User: How does this minibinder sit on its target, the uncharacterized protein MTH_862 from Methanothermobacter thermautotrophicus?

Target: MEKLKEFRGIKEHLGVFREAVKDAERIGFAGVPGVCTPFAQLFAYAVRDKDNIFIPNTDFSKARKLEVTEYGVELGEISPGNVDVLVLLGGLSMPGIGSDIEDVKKLVEDALEEGGELMGLCYMDMFARAGWYELLDFDCVINADIDGYVLRG

Starting design: QSVYELAKEVFIDDPDAKEINKAIYILFMMMPTEEDIEEFEKLLASGLSKKEIRKKYLDWLTSDN

In silico complex, binder last:
Amino acid sequence: MEKLKEFRGIKEHLGVFREAVKDAERIGFAGVPGVCTPFAQLFAYAVRDKDNIFIPNTDFSKARKLEVTEYGVELGEISPGNVDVLVLLGGLSMPGIGSDIEDVKKLVEDALEEGGELMGLCYMDMFARAGWYELLDFDCVINADIDGYVLRG
Amino acid sequence: QSVYELAKEVFIDDPDAKEINKAIYILFMMMPTEEDIEEFEKLLASGLSKKEIRKKYLDWLTSDN
């Protein structure tokens, strides 16, 4: 994986995602329910002009629409359908709560349109730490880290 | 009261806050820029309800500008 660009802050984080998927029509967000759901909702809101679904873990048959409401995004009806971008949320790679890599590979095969893009959206290098860069053919990963500094008074 | 304590009140503690607001709160604690913080402070000073603040901040975060 080659670093394409850097970003800072919340607004720019969402902006980088919006640019990365600008040509997509239908986006699937796969993640751990509860843990990942709020992030799927936030990023789906950033691209609310598109058809967005949430895939609980790797269970594509249980995918639900991410529907814009008056004050946010809610999970709607069951809507499994192929996507032209599949976004894997970093929680999927967490030991004990995530998914087996073979189940993730099957999800990619089942959900992603031919010629579609596989993306990662994670924090603190979670996919790199799990070794998933070697196991999956990511087209793009958006990763955010925490930088630190020391102040002296 | 710090801006971070006020963010918790608006995005987490308010019983009307929605699940999407948890992500905003976590990101506000982890990786805000000065601009991200200043916009929230501006909304806090405006006299808006917590509900209006959450909506306007979400829209600002997801806008092209």

Reply: The binder's second helix lays I20, A23, I24, I26 and L27 across a hydrophobic patch that includes target I10, P38, F39 and L42. From the third helix, D36 hydrogen-bonds to the backbone of target I10 and K11. The fourth helix and tail reach target Y71, Y45, K11 and R18.

All structures and outcomes here are computed, with no experiment to confirm them. Each step makes swaps in the template, the best design so far.

User: How does T62W affect recognition of the target?

Reply: Predicted recognition suffers badly. Binder T62 ends the fourth helix, resting against target Y45 and A46 while its backbone hydrogen-bonds to R18. With tryptophan, no reliable pose emerges, perhaps because the ring is too bulky for this spot.

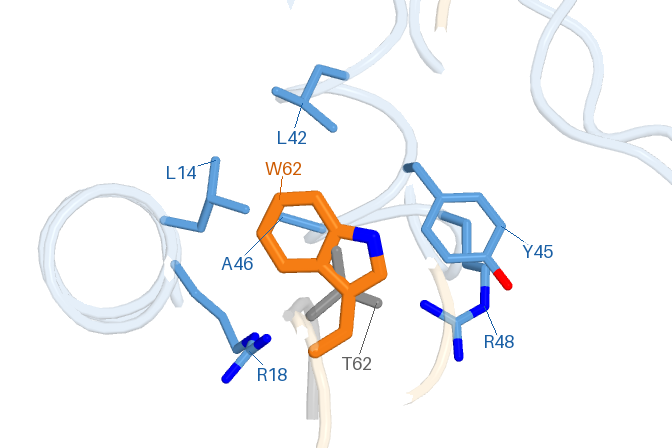
T62W near target R18, Y45 and A46, with the old side chain gray, the new one orange and target residues blue. Only one of the repeated predictions is pictured each time, with dashes for its possible hydrogen bonds; the description keeps to bonds found in a majority of the models.

User: What happens to binding with I26R and D59W?

Reply: It likely drops sharply. In the template, binder I26 touches target F39 and binder D59 hydrogen-bonds to target Y45. The variant cannot be placed confidently. A charge beside F39 or loss of that bond could each be responsible.

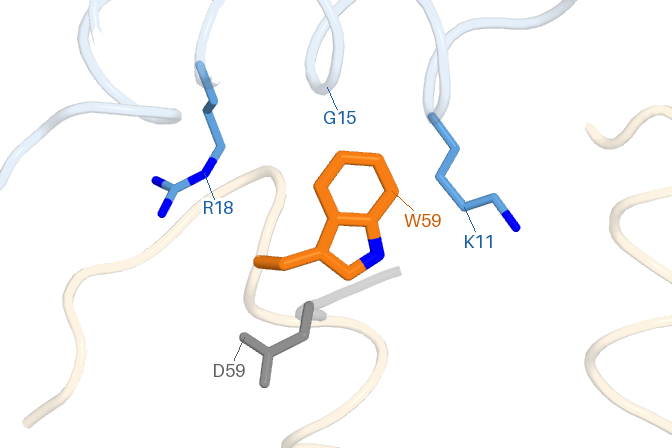
D59W, with the old binder laid onto the new pose, near target K11, G15 and R18.

User: Tighter or looser after W60D and T62M?

Reply: Looser, as modelled. Binder W60 lies against target K11 and bonds to it through its backbone, whereas aspartate hardly reaches it. Binder M62 keeps threonine's partners and adds target L14. Either swap could carry the cost.

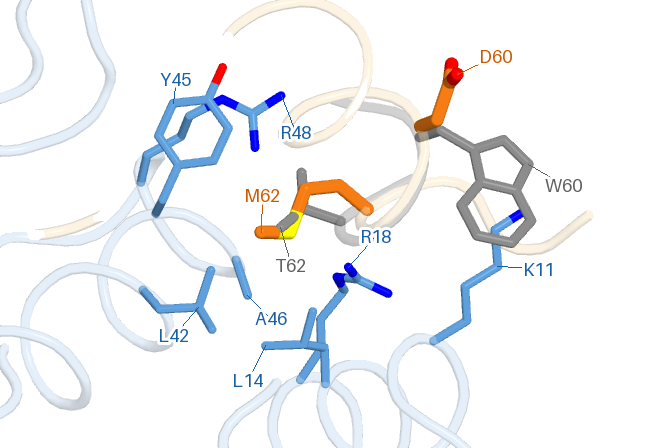
T62M and W60D near target K11, L14, R18 and Y45.

User: What do E9K and P32Q do for recognition?

Reply: Predicted recognition looks essentially the same, so the starting design remains the template. Binder position 9, in the first helix, has no steady target contact, and loop position 32 only grazes target I10 with either side chain.

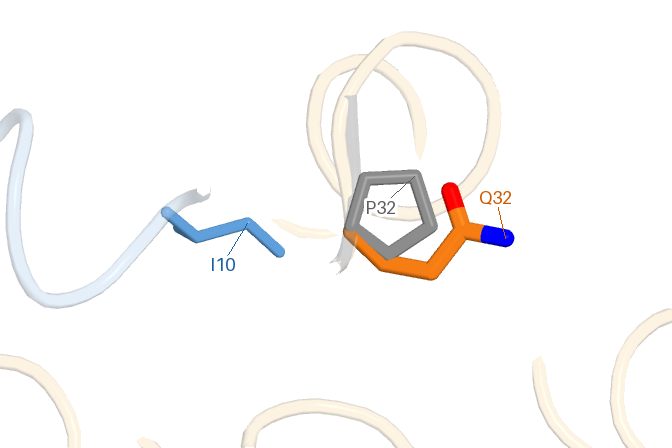
P32Q beside target I10.

User: What happens to binding in the T62Q variant?

Reply: It likely goes down. Glutamine keeps threonine's contacts and adds a hydrogen bond to target R18, but binder D36 and W60 lose their bonds to target K11. Together with T62W, this suggests that larger side chains here disturb the surrounding fit.

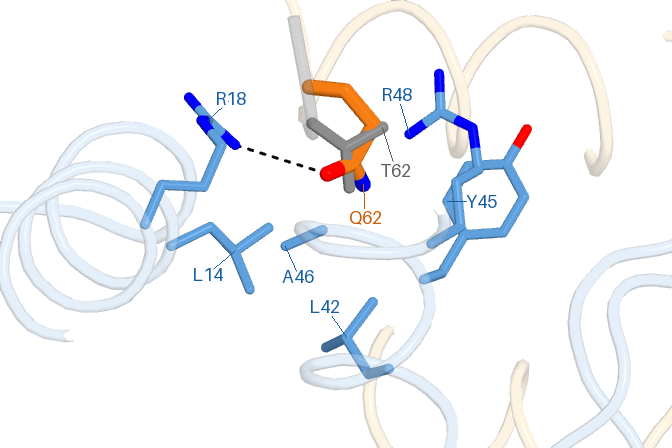
T62Q near target R18, Y45 and A46.

User: Tighter or looser after Q1M and K18M?

Reply: Tighter, by prediction, and this becomes the template. Binder K18, in the loop before the second helix, only brushes target Y71 and E74, while methionine settles against both and G72. Its uncharged, flexible chain may suit that surface. Binder position 1 makes no steady contact, though this step cannot separate the two swaps.

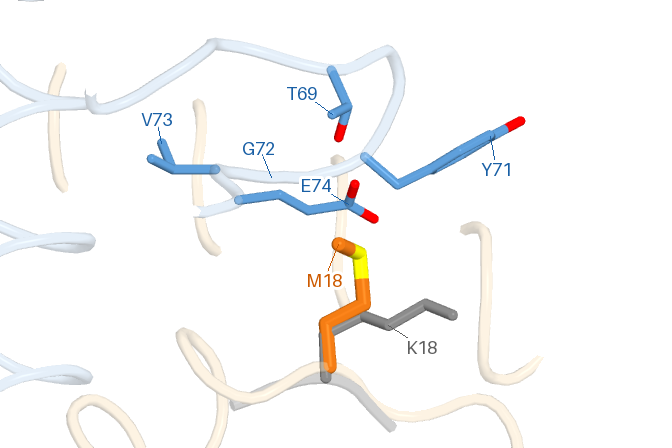
K18M near target Y71, G72 and E74.

User: How does recognition respond to D36E?

Reply: It improves slightly in the prediction, and the swap is kept. In the template, binder D36 touches target I10 and hydrogen-bonds to its backbone. Glutamate bonds to the backbones of both I10 and K11 and also touches G9, plausibly thanks to its extra carbon of reach.

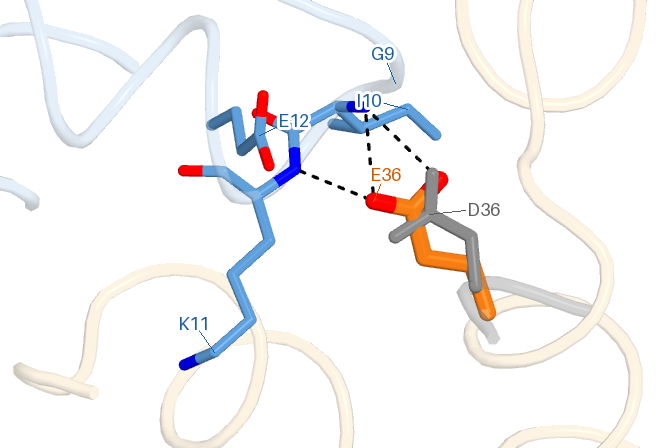
D36E near target G9, I10 and K11.

User: What happens to binding with K8R and E9L?

Reply: It likely rises a little, and both swaps join the template. Neither first-helix position touches the target steadily before or after, so contacts don't explain the gain.

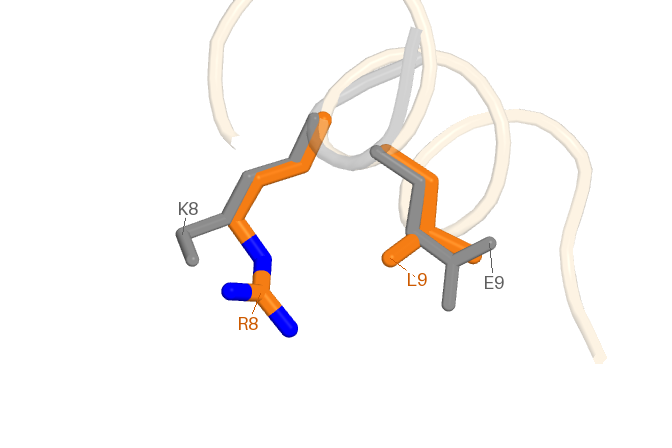
K8R and E9L, with no target residue close enough to draw.

User: Tighter or looser after N21D, M29Q and E52Q?

Reply: Tighter, as computed, and all three carry forward. Binder positions 21 and 29 lie in the second helix and 52 in the fourth, without lasting target contacts in either version. An effect on the binder's own fold is possible, but the cause is unclear.

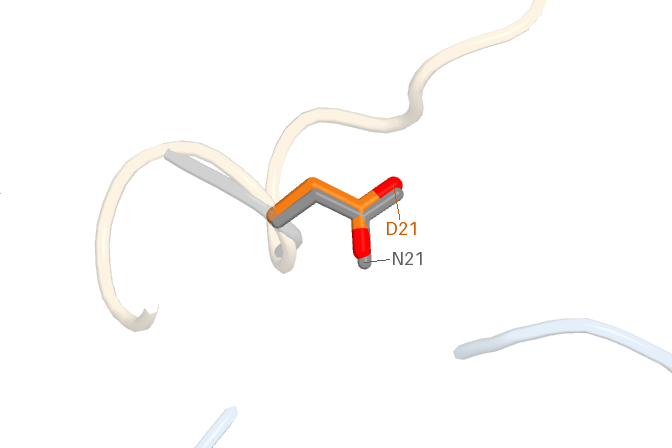
N21D, with no target residue near enough to show.

User: What is the effect of A23Y, K51I and L58V on recognition?

Reply: Predicted recognition suffers greatly. Binder A23 nestles among target P38, F39 and L42. Tyrosine keeps those neighbours and hydrogen-bonds to target Y123, but binder I20 loses its backbone bond and packing with target Q41, so the ring may displace the helix. Binder I51 and V58 still touch target Y71 and Y45 respectively, yet could share the blame.

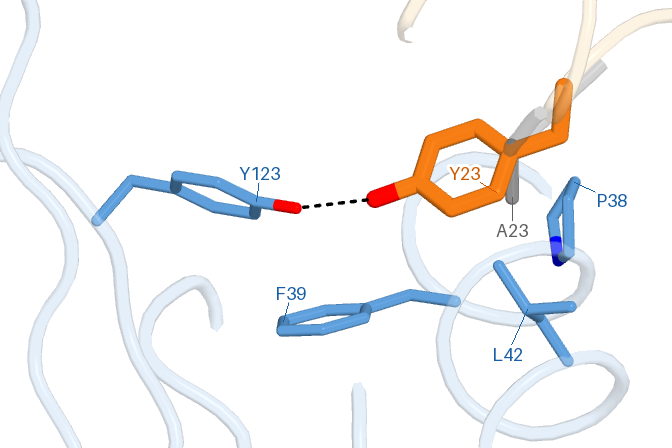
A23Y among target P38, F39, L42 and Y123.

User: What happens to binding in the M18N variant?

Reply: It likely falls. In the current template, binder M18 leans on target E74. Asparagine trades that for a hydrogen bond to the backbone of target Y71, and binder I20 again loses its bond to target Q41. The new bond may pull the loop into a less favorable position.

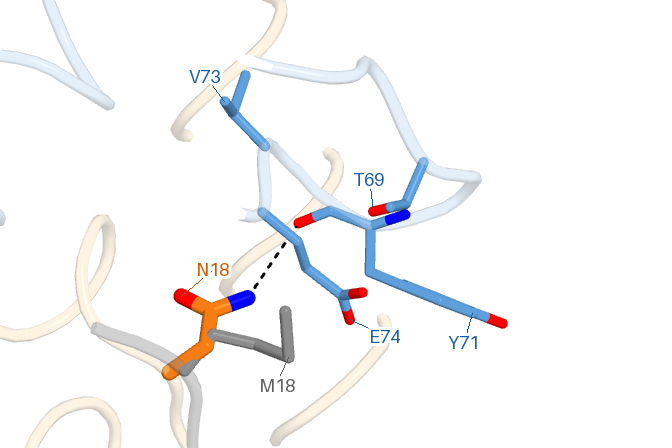
M18N near target Y71, V73 and E74.

User: Tighter or looser after R8K, M18K and E36D?

Reply: Neither, really, in the prediction, and the template stays. All three restore starting residues. Binder position 8 still has no steady contact, K18 only skims target E74, and D36 bonds to the backbones of target I10 and K11 as glutamate does. This tempers the earlier gains, since none of R8, M18 or E36 appears essential.

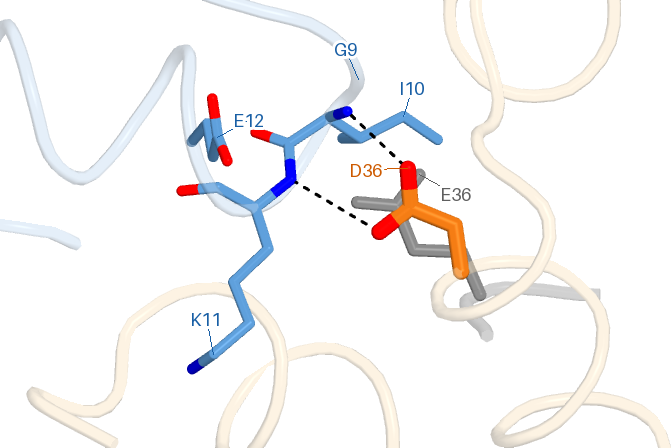
E36D near target G9, I10 and K11.

User: How do T62Y, S63E and N65E affect recognition?

Reply: It is predicted to suffer severely. Binder Y62 adds contacts with target L14 and L42 but gives up the backbone bond to R18. In the tail, E63 loses serine's hydrogen bonds to target K11, while E65 turns a faint contact with that lysine into a salt bridge. Binder K55 and D59 both lose their bonds to target Y45. Crowding at position 62 would fit earlier steps, though it is not isolated here.

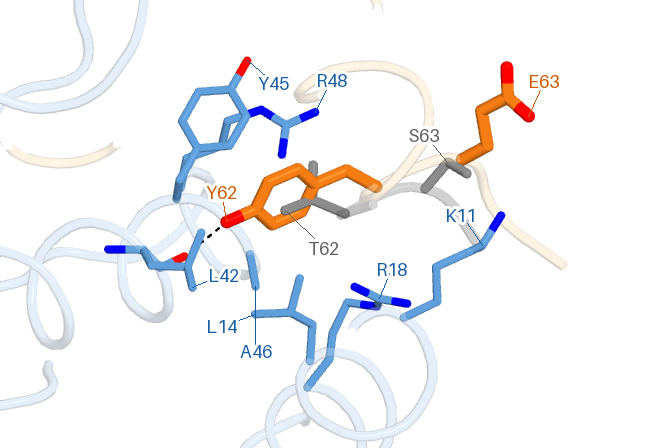
T62Y and S63E near target K11, R18, L42 and Y45.

User: What happens to binding with K51V and L58F?

Reply: It likely falls steeply. Binder L58 rests on target Y45, whereas phenylalanine scarcely meets Y45 or Y71. Binder V51 still touches target Y71, but K55 no longer does. The rigid ring may fit poorly, and removing lysine 51 may also hurt.

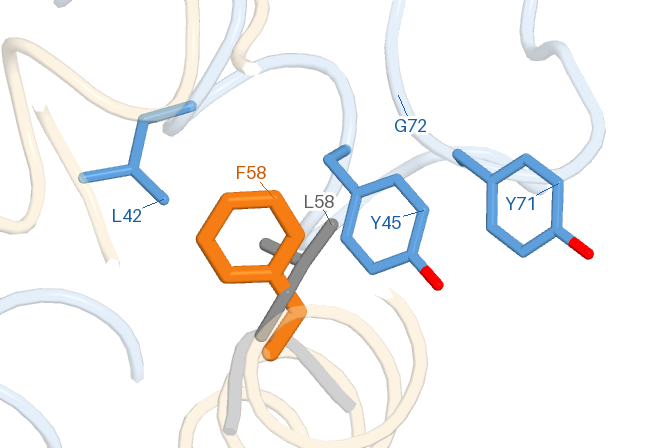
L58F near target L42, Y45 and Y71.

User: Tighter or looser after M31Y, K51F and D64E?

Reply: Looser is the prediction. Binder M31, in a loop, lies against target G9, I10, H13 and A144. Tyrosine loses A144 but hydrogen-bonds to H13 and Y123. Binder F51 keeps contact with target Y71, while E64 touches target R18 without aspartate's salt bridge. Losing that charge pair is one plausible cost among the three swaps.

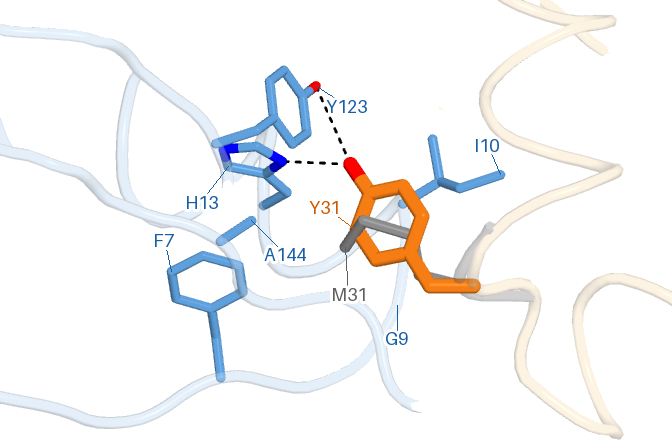
M31Y near target G9, I10, H13 and Y123.

User: Which design comes out best, and what does this target want from a binder?

Reply: The best carries Q1M, K8R, E9L, K18M, N21D, M29Q, D36E and E52Q. It is predicted to bind far better than the start, with a confidently modelled interface.

Final design: MSVYELARLVFIDDPDAMEIDKAIYILFQMMPTEEEIEEFEKLLASGLSKKQIRKKYLDWLTSDN

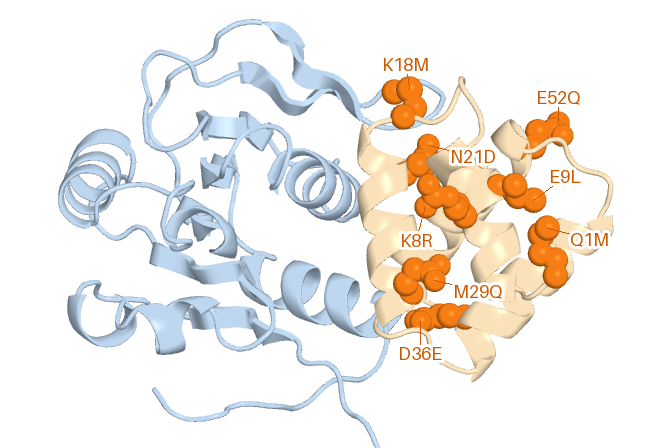
The final complex, with the target pale blue, the binder pale orange and side chains that differ from the start as orange spheres.

The predictions favor keeping a hydrophobic second-helix face, with binder I20, a small A23, I24, I26 and L27 covering target I10, P38, F39 and L42. Binder position 36 suits an acidic residue facing the backbone of target I10 and K11, with glutamate at most slightly ahead. At binder position 18, methionine beats asparagine, while lysine seems tolerable.

Along the fourth helix and tail, they favor the original residues: K51 on target Y71; K55, L58 and D59 around target Y45; W60 and S63 at target K11; and a compact T62 with D64 at target R18.

The clearest thing to avoid is a larger side chain at binder position 62. Bulk at 23, hydrophobic replacements at 51 and changes at 58 also look unfavorable, though they appear only alongside other swaps. Several losing variants gain a hydrogen bond while shedding established contacts, so the predictions favor preserving the existing fit over adding bonds at its expense.